Designing a minibinder against a CYTH domain protein

A proline sits just after two aspartates in a loop of our target, a CYTH domain-containing protein from Myxococcia. The binding site takes in this loop, a short helix, strands bearing basic side chains and a glycine-rich loop. Every structure and binding effect described here comes from computation, and none has been measured.

The target sequence is: MGTEIERKFLVDVARLPREALREGSRFVQGYLSLSPTVRVRVSERPGLPTEAWITVKGPGGLMRAEYEYAIPVEDARAMVLLCVASLRKTRFRVLVGDHVWDLDQYHDRYEGLWIAEIELDEPDEDFTRPPWITDEVTDDPAYTNAAIALGSLPTPTR

The starting binder, 92 residues long, is: GVEFYQLEDDAYTFEIEGKPALVVILPTRAALYYPNENGEYVEIFALTGLSGDDVLRAVVDEEDVYVVDASDEEELLEFFVEFVREYERENR

Modelled complex:
């Protein structure tokens, strides 16, 4: 079923090519409420109109009720300020060998955190290792969007 | 029972005594985050397994203390609910 395989890595920012850092998409995500889940998202993609959405989820997993509506961007930005948990990140897409990487730069309390993600068709699929990836954090729960939004990682040392 | 909500593909929440908990479920790990006295979410427990294994385990001291069938998502979440209930009793 949704059997996309993702691997995630931390990033050595000093090795990032300058060309990879052009025209990133900016995302803000927040939760007005966890239980029940009410989520607000703002997406700013280069060359596209900014979009914002509110999502209300019923209880349960995959068979849950879900209500999603486009909302005015200015309202969404104001709602994010009311959220109990939020994250803000910039995503760049970088081609390395035959694979496109999602390179996420986190902001605010996690300024300086970068996570690189690659989708694979098979668990053991070969890929060109970019020189700028370091530790793999694929199975580390602290490096998930929910945990980051809740501030579960220790505050980075400057 | 306690109702749970799926925040994201890999994250669930439930509420005990007005305090939301976060559970992150990955192929070889499930971690429980819960607010401390300052409202900061910290990992208070985790279960681990091997890739391709439907069983997650936690070792307390030098023995396996908890064994949970990760292929049953509701059983896994109910385990964490009971863990939080006990955690609240012990930290009163």
């Amino acid at each position: 079923m949704g059997t996309e395989i993702e691997r995630k890595f931390l990033v050595d920012v000093a090795r990032l090519p300058r060309e990879a850092l052009r025209e990133g998409s900016r995302f803000v995500q927040g939760y007005l409420s966890l239980s029940p889940t009410v989520r607000v998202r703002v997406s700013e993609r280069p060359g596209l109109p900014t979009e914002a959405w509110i999502t209300v989820k019923g209880p349960g997993g995959l068979m849950r009720a879900e209500y999603e509506y486009a909302i005015p961007v200015e309202d969404a930005r104001a709602m994010v300020l009311l959220c109990v948990a939020s994250l803000r990140k910039t995503r760049f897409r970088v081609l390395v060998g035959d694979h496109v990487w999602d390179l996420d730069q986190y902001h605010d309390r996690y300024e300086g955190l970068w996570i690189a993600e690659i989708e694979l068709d098979e668990p053991d699929e070969d890929f060109t290792r970019p020189p700028w990836i370091t530790d793999e954090v694929t199975d580390d729960p602290a490096y998930t969007n929910a945990a980051i939004a809740l501030g579960s990682l220790p505050t980075p040392t400057r | 029972g306690v109702e749970f909500y799926q925040l994201e593909d890999d994250a669930y929440t439930f509420e005990i005594e007005g305090k939301p908990a976060l559970v992150v479920i990955l192929p070889t790990r499930a971690a429980l985050y819960y607010p401390n006295e300052n409202g900061e979410y910290v990992e208070i427990f985790a279960l681990t397994g091997l890739s391709g294994d439907d069983v997650l385990r936690a070792v307390v001291d030098e023995e396996d203390v908890y064994v949970v069938d990760a292929s049953d998502e509701e059983e896994l979440l109910e385990f964490f609910v009971e863990f939080v209930r006990e955690y609240e009793r012990e930290n009163r």

Mutations are always in the binder. Each mutant is compared with the parent sequence, meaning the best design so far.

What does Phe4Val + Arg29Phe do? It is predicted to be very harmful, leaving no reliable binding pose. In the parent, Phe4 lies against target Gly60 and shares a backbone hydrogen bond with it, while Arg29 rests on target Pro141. Valine offers less surface and phenylalanine removes a charge beside the target's aspartates, so either could be responsible.

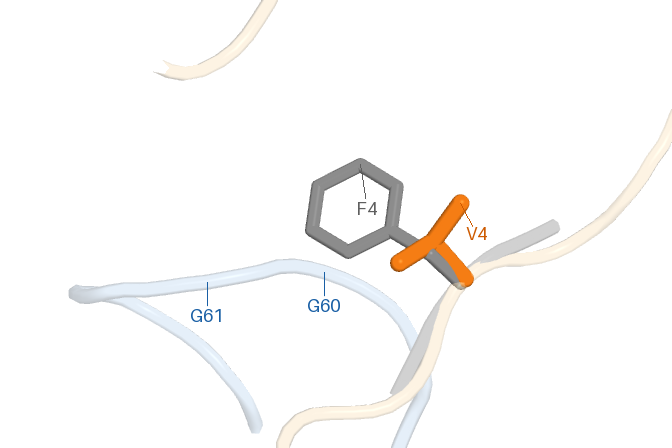
Phe4Val near target Gly60 and Gly61, with the old side chain gray, the new one orange and target residues blue. Dashes in these pictures mark polar contacts in a single prediction; the text follows the consensus of the predictions, so the two can differ.

How about Thr13Ser + Val68Ile? This pair is predicted to be harmless, though no improvement. On the second strand, Thr13 touches target Leu34 and Ser35 and hydrogen-bonds to the latter. Serine keeps the hydroxyl, stays against Leu34 and bonds to its backbone instead, apparently a fair exchange. Position 68 has no lasting target contact with either side chain.

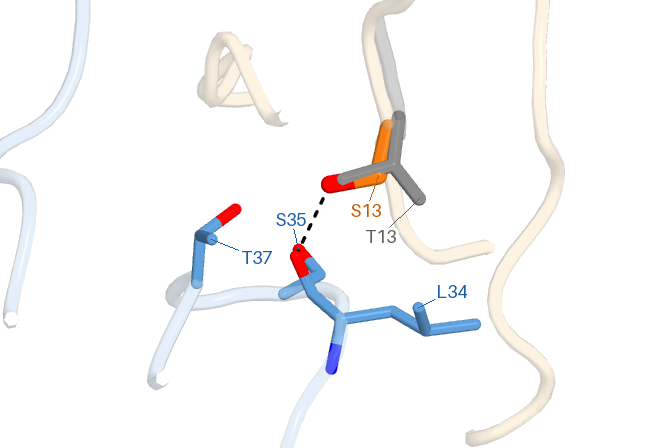
Thr13Ser beside target Leu34, Ser35 and Thr37.

What follows from Glu3Pro + Glu8Gln + Leu22Met + Leu26Gln? The combination is predicted to be severely harmful, and the model cannot place the binder with confidence. The parent's Glu8 forms salt bridges with target Arg39 and Arg41, which neutral glutamine cannot do. But Glu3 also touches target Pro59, Leu22 meets the target's helix, and Leu26 covers its proline loop, so the blame cannot be assigned.

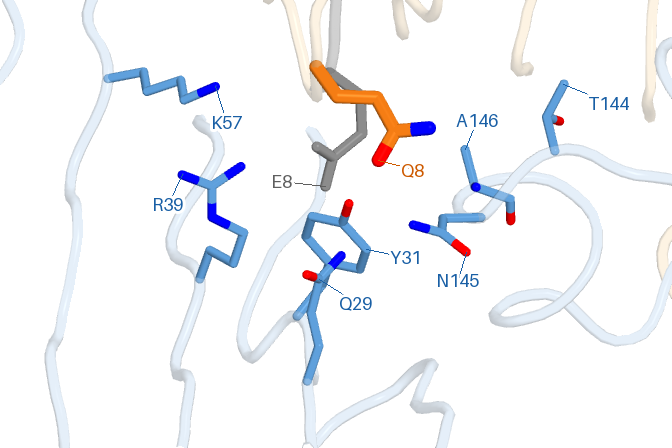
Glu8Gln laid onto the parent's pose, near target Gln29, Tyr31, Arg39 and Lys57.

And if we make Leu7Gln + Tyr33Asn? The change is predicted to be very harmful, with no dependable complex. Leu7, on the first strand, nestles against target Tyr31, Leu34 and Thr37. Tyr33 lies on target Pro141 and Ser152 and hydrogen-bonds to the backbone of Ala142. Polar amides probably fill both spaces poorly.

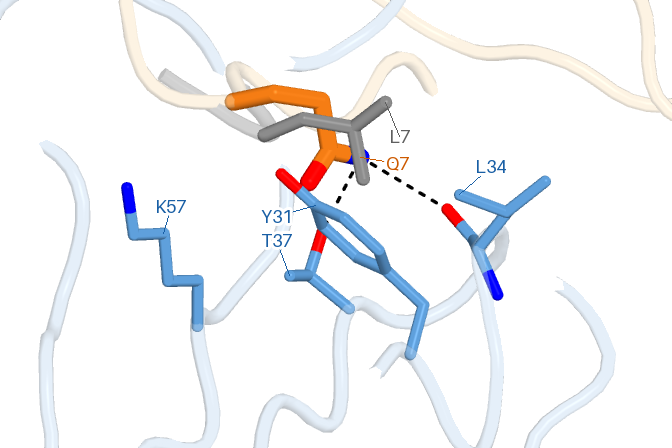
Leu7Gln among target Tyr31, Leu34, Thr37 and Lys57.

Where does Phe4Ile + Leu7Gln + Leu22Ala + Tyr41Glu take us? It is predicted to be strongly harmful, and the pose becomes uncertain. Besides altering positions 4 and 7, it shortens Leu22, which contacts target Ala146, Ala147 and Leu150, and puts a charge where Tyr41 meets that same leucine. Lost nonpolar surface is a plausible cause.

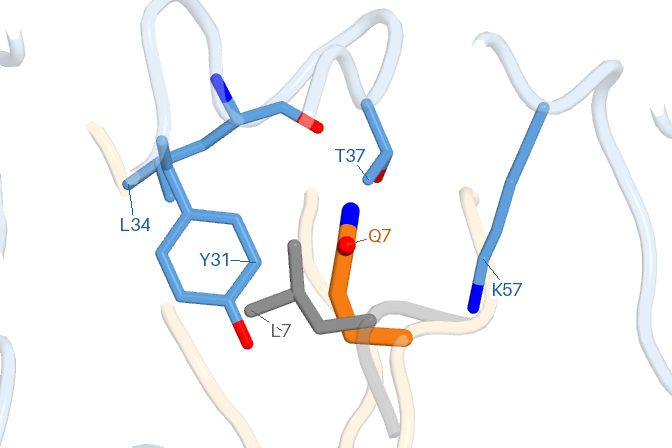
Leu7Gln laid onto the parent's pose, near target Tyr31, Leu34, Thr37 and Lys57.

What should we expect of Gly52Tyr + Val84Ala? These mutations are predicted to be harmless, and the parent stays. Neither the loop position 52 nor the helix position 84 steadily touches the target, before or after. A few contacts shift elsewhere without net benefit.

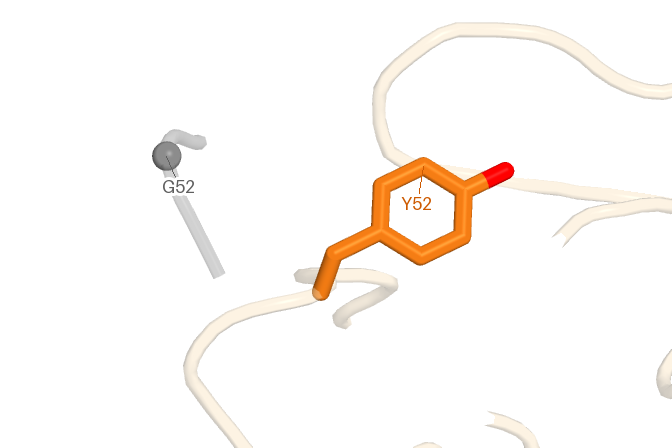
Gly52Tyr with the old binder laid onto the new pose, and no target residue close enough to draw.

How does Glu3Gln + Tyr5Arg + Leu7Ile + Tyr41Phe fare? It is predicted to be very harmful, yielding no credible pose. Tyr5 normally spreads across target Ser35, Pro36, Gly58 and Pro59, a surface that may suit a ring better than a flexible, charged chain. Isoleucine keeps position 7 nonpolar but branches nearer the backbone, so shape may matter there too. Neither explanation is tested alone.

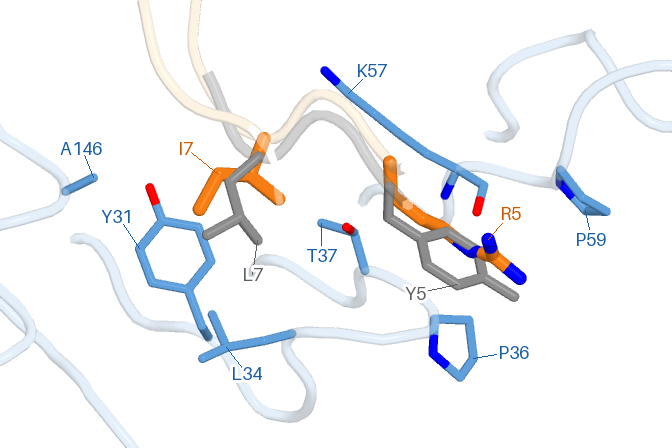
Tyr5Arg and Leu7Ile near target Tyr31, Leu34, Pro36, Thr37 and Pro59.

What happens with Leu22Arg + Leu26Ile? The pair is predicted to be highly harmful, and no convincing complex forms. Arginine brings a charge to the alanines and leucine of the target's helix. Isoleucine reshapes the side chain that covers target Asp139, Asp140, Pro141 and Thr144. Both sites may need leucine's particular fit, though one mismatch could suffice.

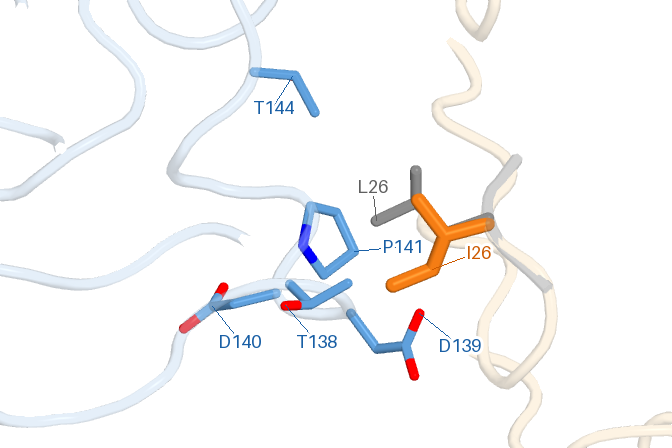
Leu26Ile laid onto the parent's pose, beside target Asp139, Asp140, Pro141 and Thr144.

What of Leu7Lys + Phe14Tyr + Thr28Asp + Tyr41Gly? This mutant is predicted to be very harmful, again without a trustworthy pose. Lysine puts a positive charge near target Lys57, and aspartate puts a negative one where Thr28 hydrogen-bonds to target Asp139, so repulsion is possible at both. Glycine removes the ring that meets target Leu150, while Phe14 only grazes target Ser35.

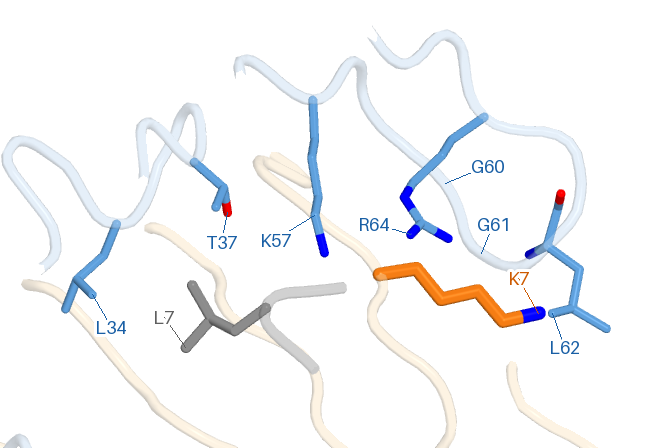
Leu7Lys laid onto the parent's pose, near target Leu34, Thr37, Lys57 and Arg64.

How does the binder respond to Phe45Leu + Val67Glu? The pair is predicted to be helpful, and we carry it forward in a new parent sequence. Both are strand positions without steady target contact, before or after. Binder Arg29 gains a contact with target Asp140, but the contacts do not really explain the improvement.

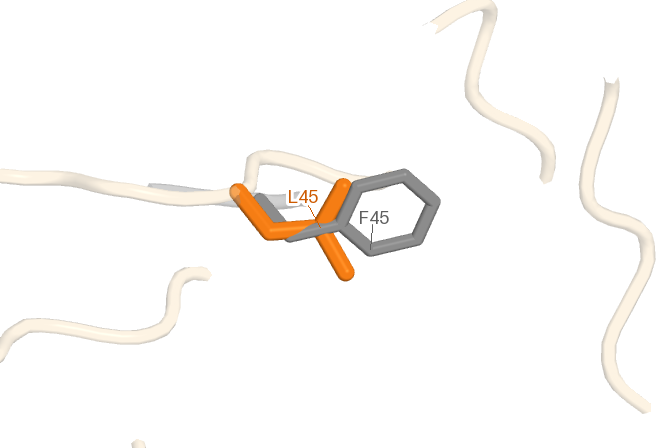
Phe45Leu, with no target residue close enough to draw.

What comes of Tyr12Trp + Pro20Val + Pro27Lys + Val55Arg? Together they are predicted to be helpful, and all four join the parent sequence. Tyr12 has no steady contact, whereas the larger tryptophan reaches target Gly60 and Gly61, whose lack of side chains leaves backbone open to a flat ring. Val20 adds target Ser35 to proline's contact with Leu34. Lys27 only brushes target Asp139, on which Pro27 rests, and position 55 stays clear. Elsewhere, binder Gln6, Thr13 and Arg29 gain hydrogen bonds to the target, while Leu7 loses one. The added coverage may explain the gain, but no single mutation can claim it.

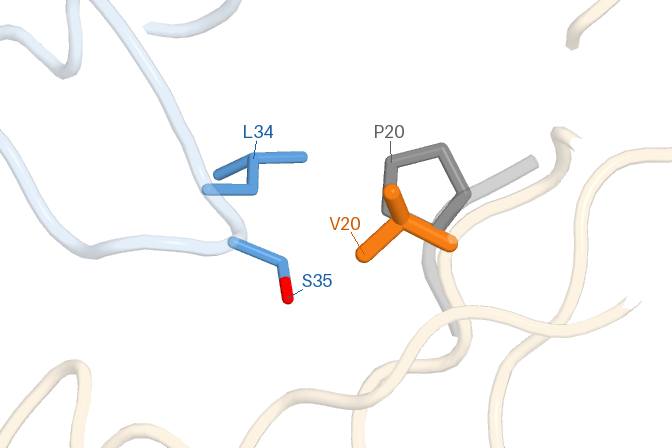
Pro20Val beside target Leu34 and Ser35.

Now what does Glu3Arg + Val81Ala do? It is predicted to be harmless, so we keep the parent. Arginine largely gives up glutamate's contact with target Pro59, and position 81 remains away from the interface. Tolerating a charge reversal suggests that position 3 contributes little.

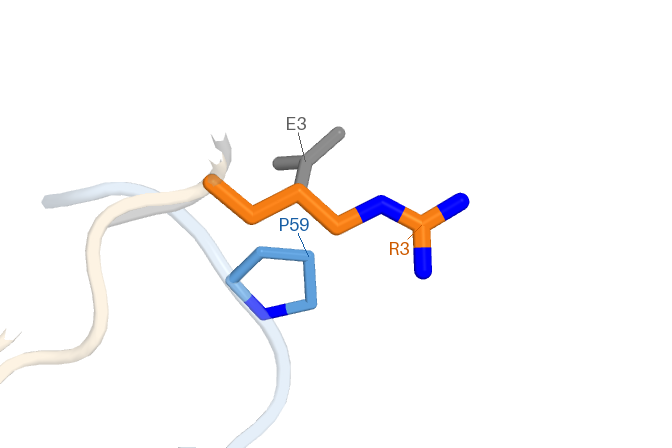
Glu3Arg near target Pro59.

What is the effect of Gln6Met + Asp10Thr + Leu26Ile + Arg29Gln? It is predicted to be severely harmful, with no secure pose. Methionine cannot replace the side-chain hydrogen bond from Gln6 to target Arg64. The other three mutations alter contacts along target Asp139 to Thr144, where losing arginine's charge or leucine's shape could be costly.

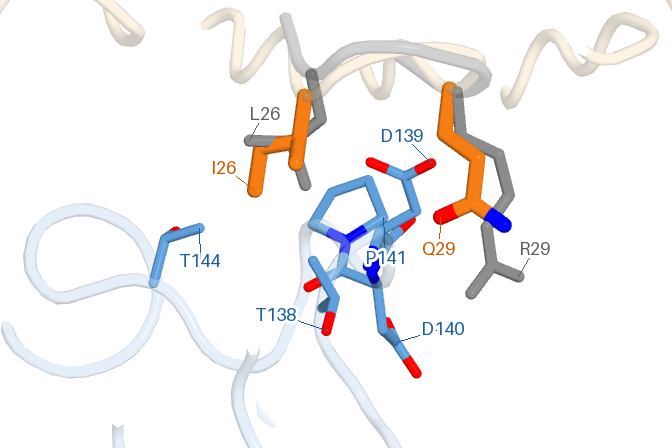
Leu26Ile and Arg29Gln laid onto the parent's pose, near target Asp139, Asp140, Pro141 and Thr144.

How do Glu3Tyr + Glu15Tyr + Leu26His + Tyr33Asn turn out? They are predicted to be very harmful, although a pose survives for us to inspect. The new tyrosines make the same contacts as the glutamates. His26 trades leucine's four target neighbors for a hydrogen bond to the backbone of target Thr138. Asn33 loses target Pro141, Ala142 and Ala147 and only skims Ser152. Binder Thr28 and Arg29 also lose their bonds to target Asp139. Uncovering the proline loop probably outweighs the new hydrogen bonds.

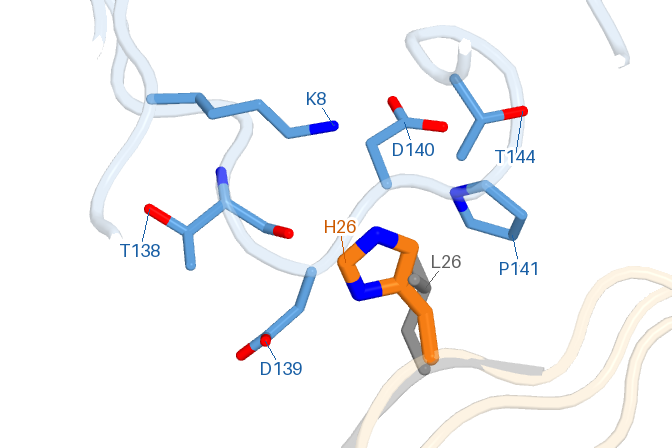
Leu26His near target Thr138, Asp139, Asp140, Pro141 and Thr144.

And Gln6Glu + Trp12Tyr + Thr13Ser + Lys27Pro? This mutant is predicted to be harmful, though less drastically. Glu6 gains salt bridges with target Lys57 and Arg64 but loses a backbone bond to Lys57. Ser13 keeps threonine's contacts, and Pro27 settles back on target Asp139. Tyr12 no longer reaches the target's glycines, which supports a role for tryptophan without isolating it. New salt bridges evidently do not guarantee a better design.

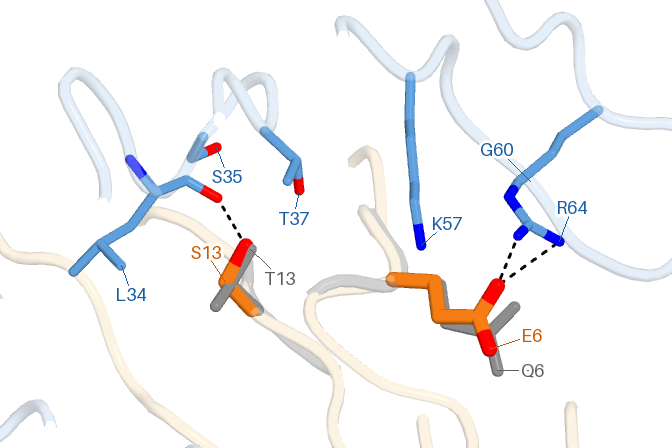
Gln6Glu and Thr13Ser near target Leu34, Ser35, Thr37, Lys57 and Arg64.

What do we get from Glu40Lys + Arg85Glu? The pair is predicted to be harmless and is not kept. Lys40 adds a hydrogen bond to the backbone of target Gly151, where glutamate has no steady contact, and position 85 touches no target residue. A bond from a flexible side chain at the rim may be worth little.

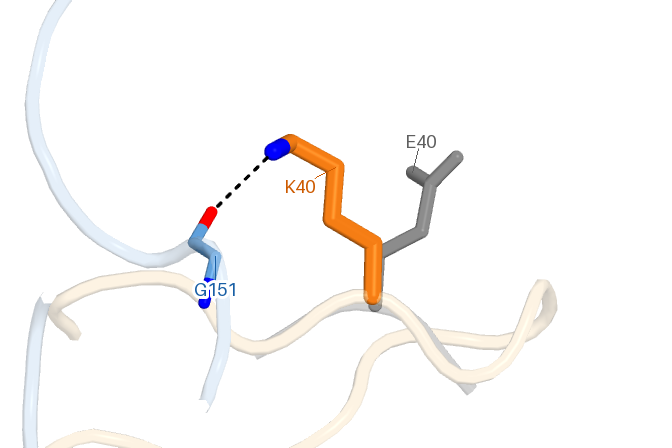
Glu40Lys beside target Gly151.

The best design therefore carries Phe45Leu + Val67Glu and Tyr12Trp + Pro20Val + Pro27Lys + Val55Arg, and its interface is predicted with confidence.

Its sequence is: GVEFYQLEDDAWTFEIEGKVALVVILKTRAALYYPNENGEYVEILALTGLSGDDRLRAVVDEEDVYEVDASDEEELLEFFVEFVREYERENR

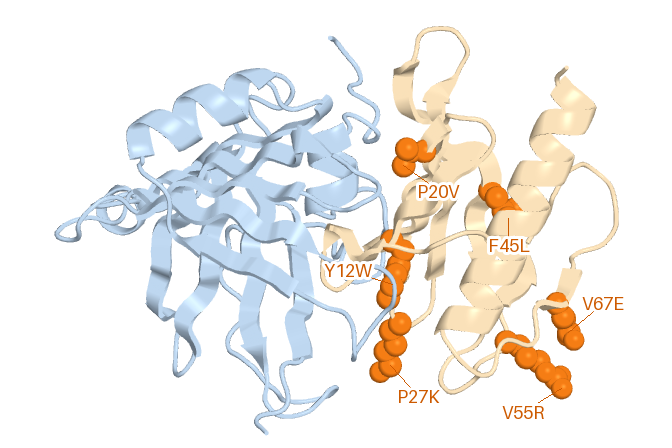
The final complex, with the target pale blue, the binder pale orange and side chains that differ from the start as orange spheres.

So what does this target want? The predictions favor a binder whose first strand and preceding loop hydrogen-bond to the target through the backbone, with a ring at position 5 over target Pro36 and Pro59, leucine at 7 against target Tyr31 and Leu34, and an acid at 8 facing target Arg39. They favor keeping Phe4 and Gln6, with tryptophan at 12 over the glycines, a small hydroxyl side chain at 13 and valine at 20.

Across the site, they favor covering target Pro141 with binder Leu26, Arg29 and Tyr33, offering target Asp139 hydrogen bonds from positions 28 and 29, and meeting target Leu150 with binder Leu22 and Tyr41. Because mutations come in groups, these preferences remain inferences. The predictions argue against shrinking, charging or even reshaping the leucines and tyrosines that do the packing, and against trading their coverage for an extra polar bond.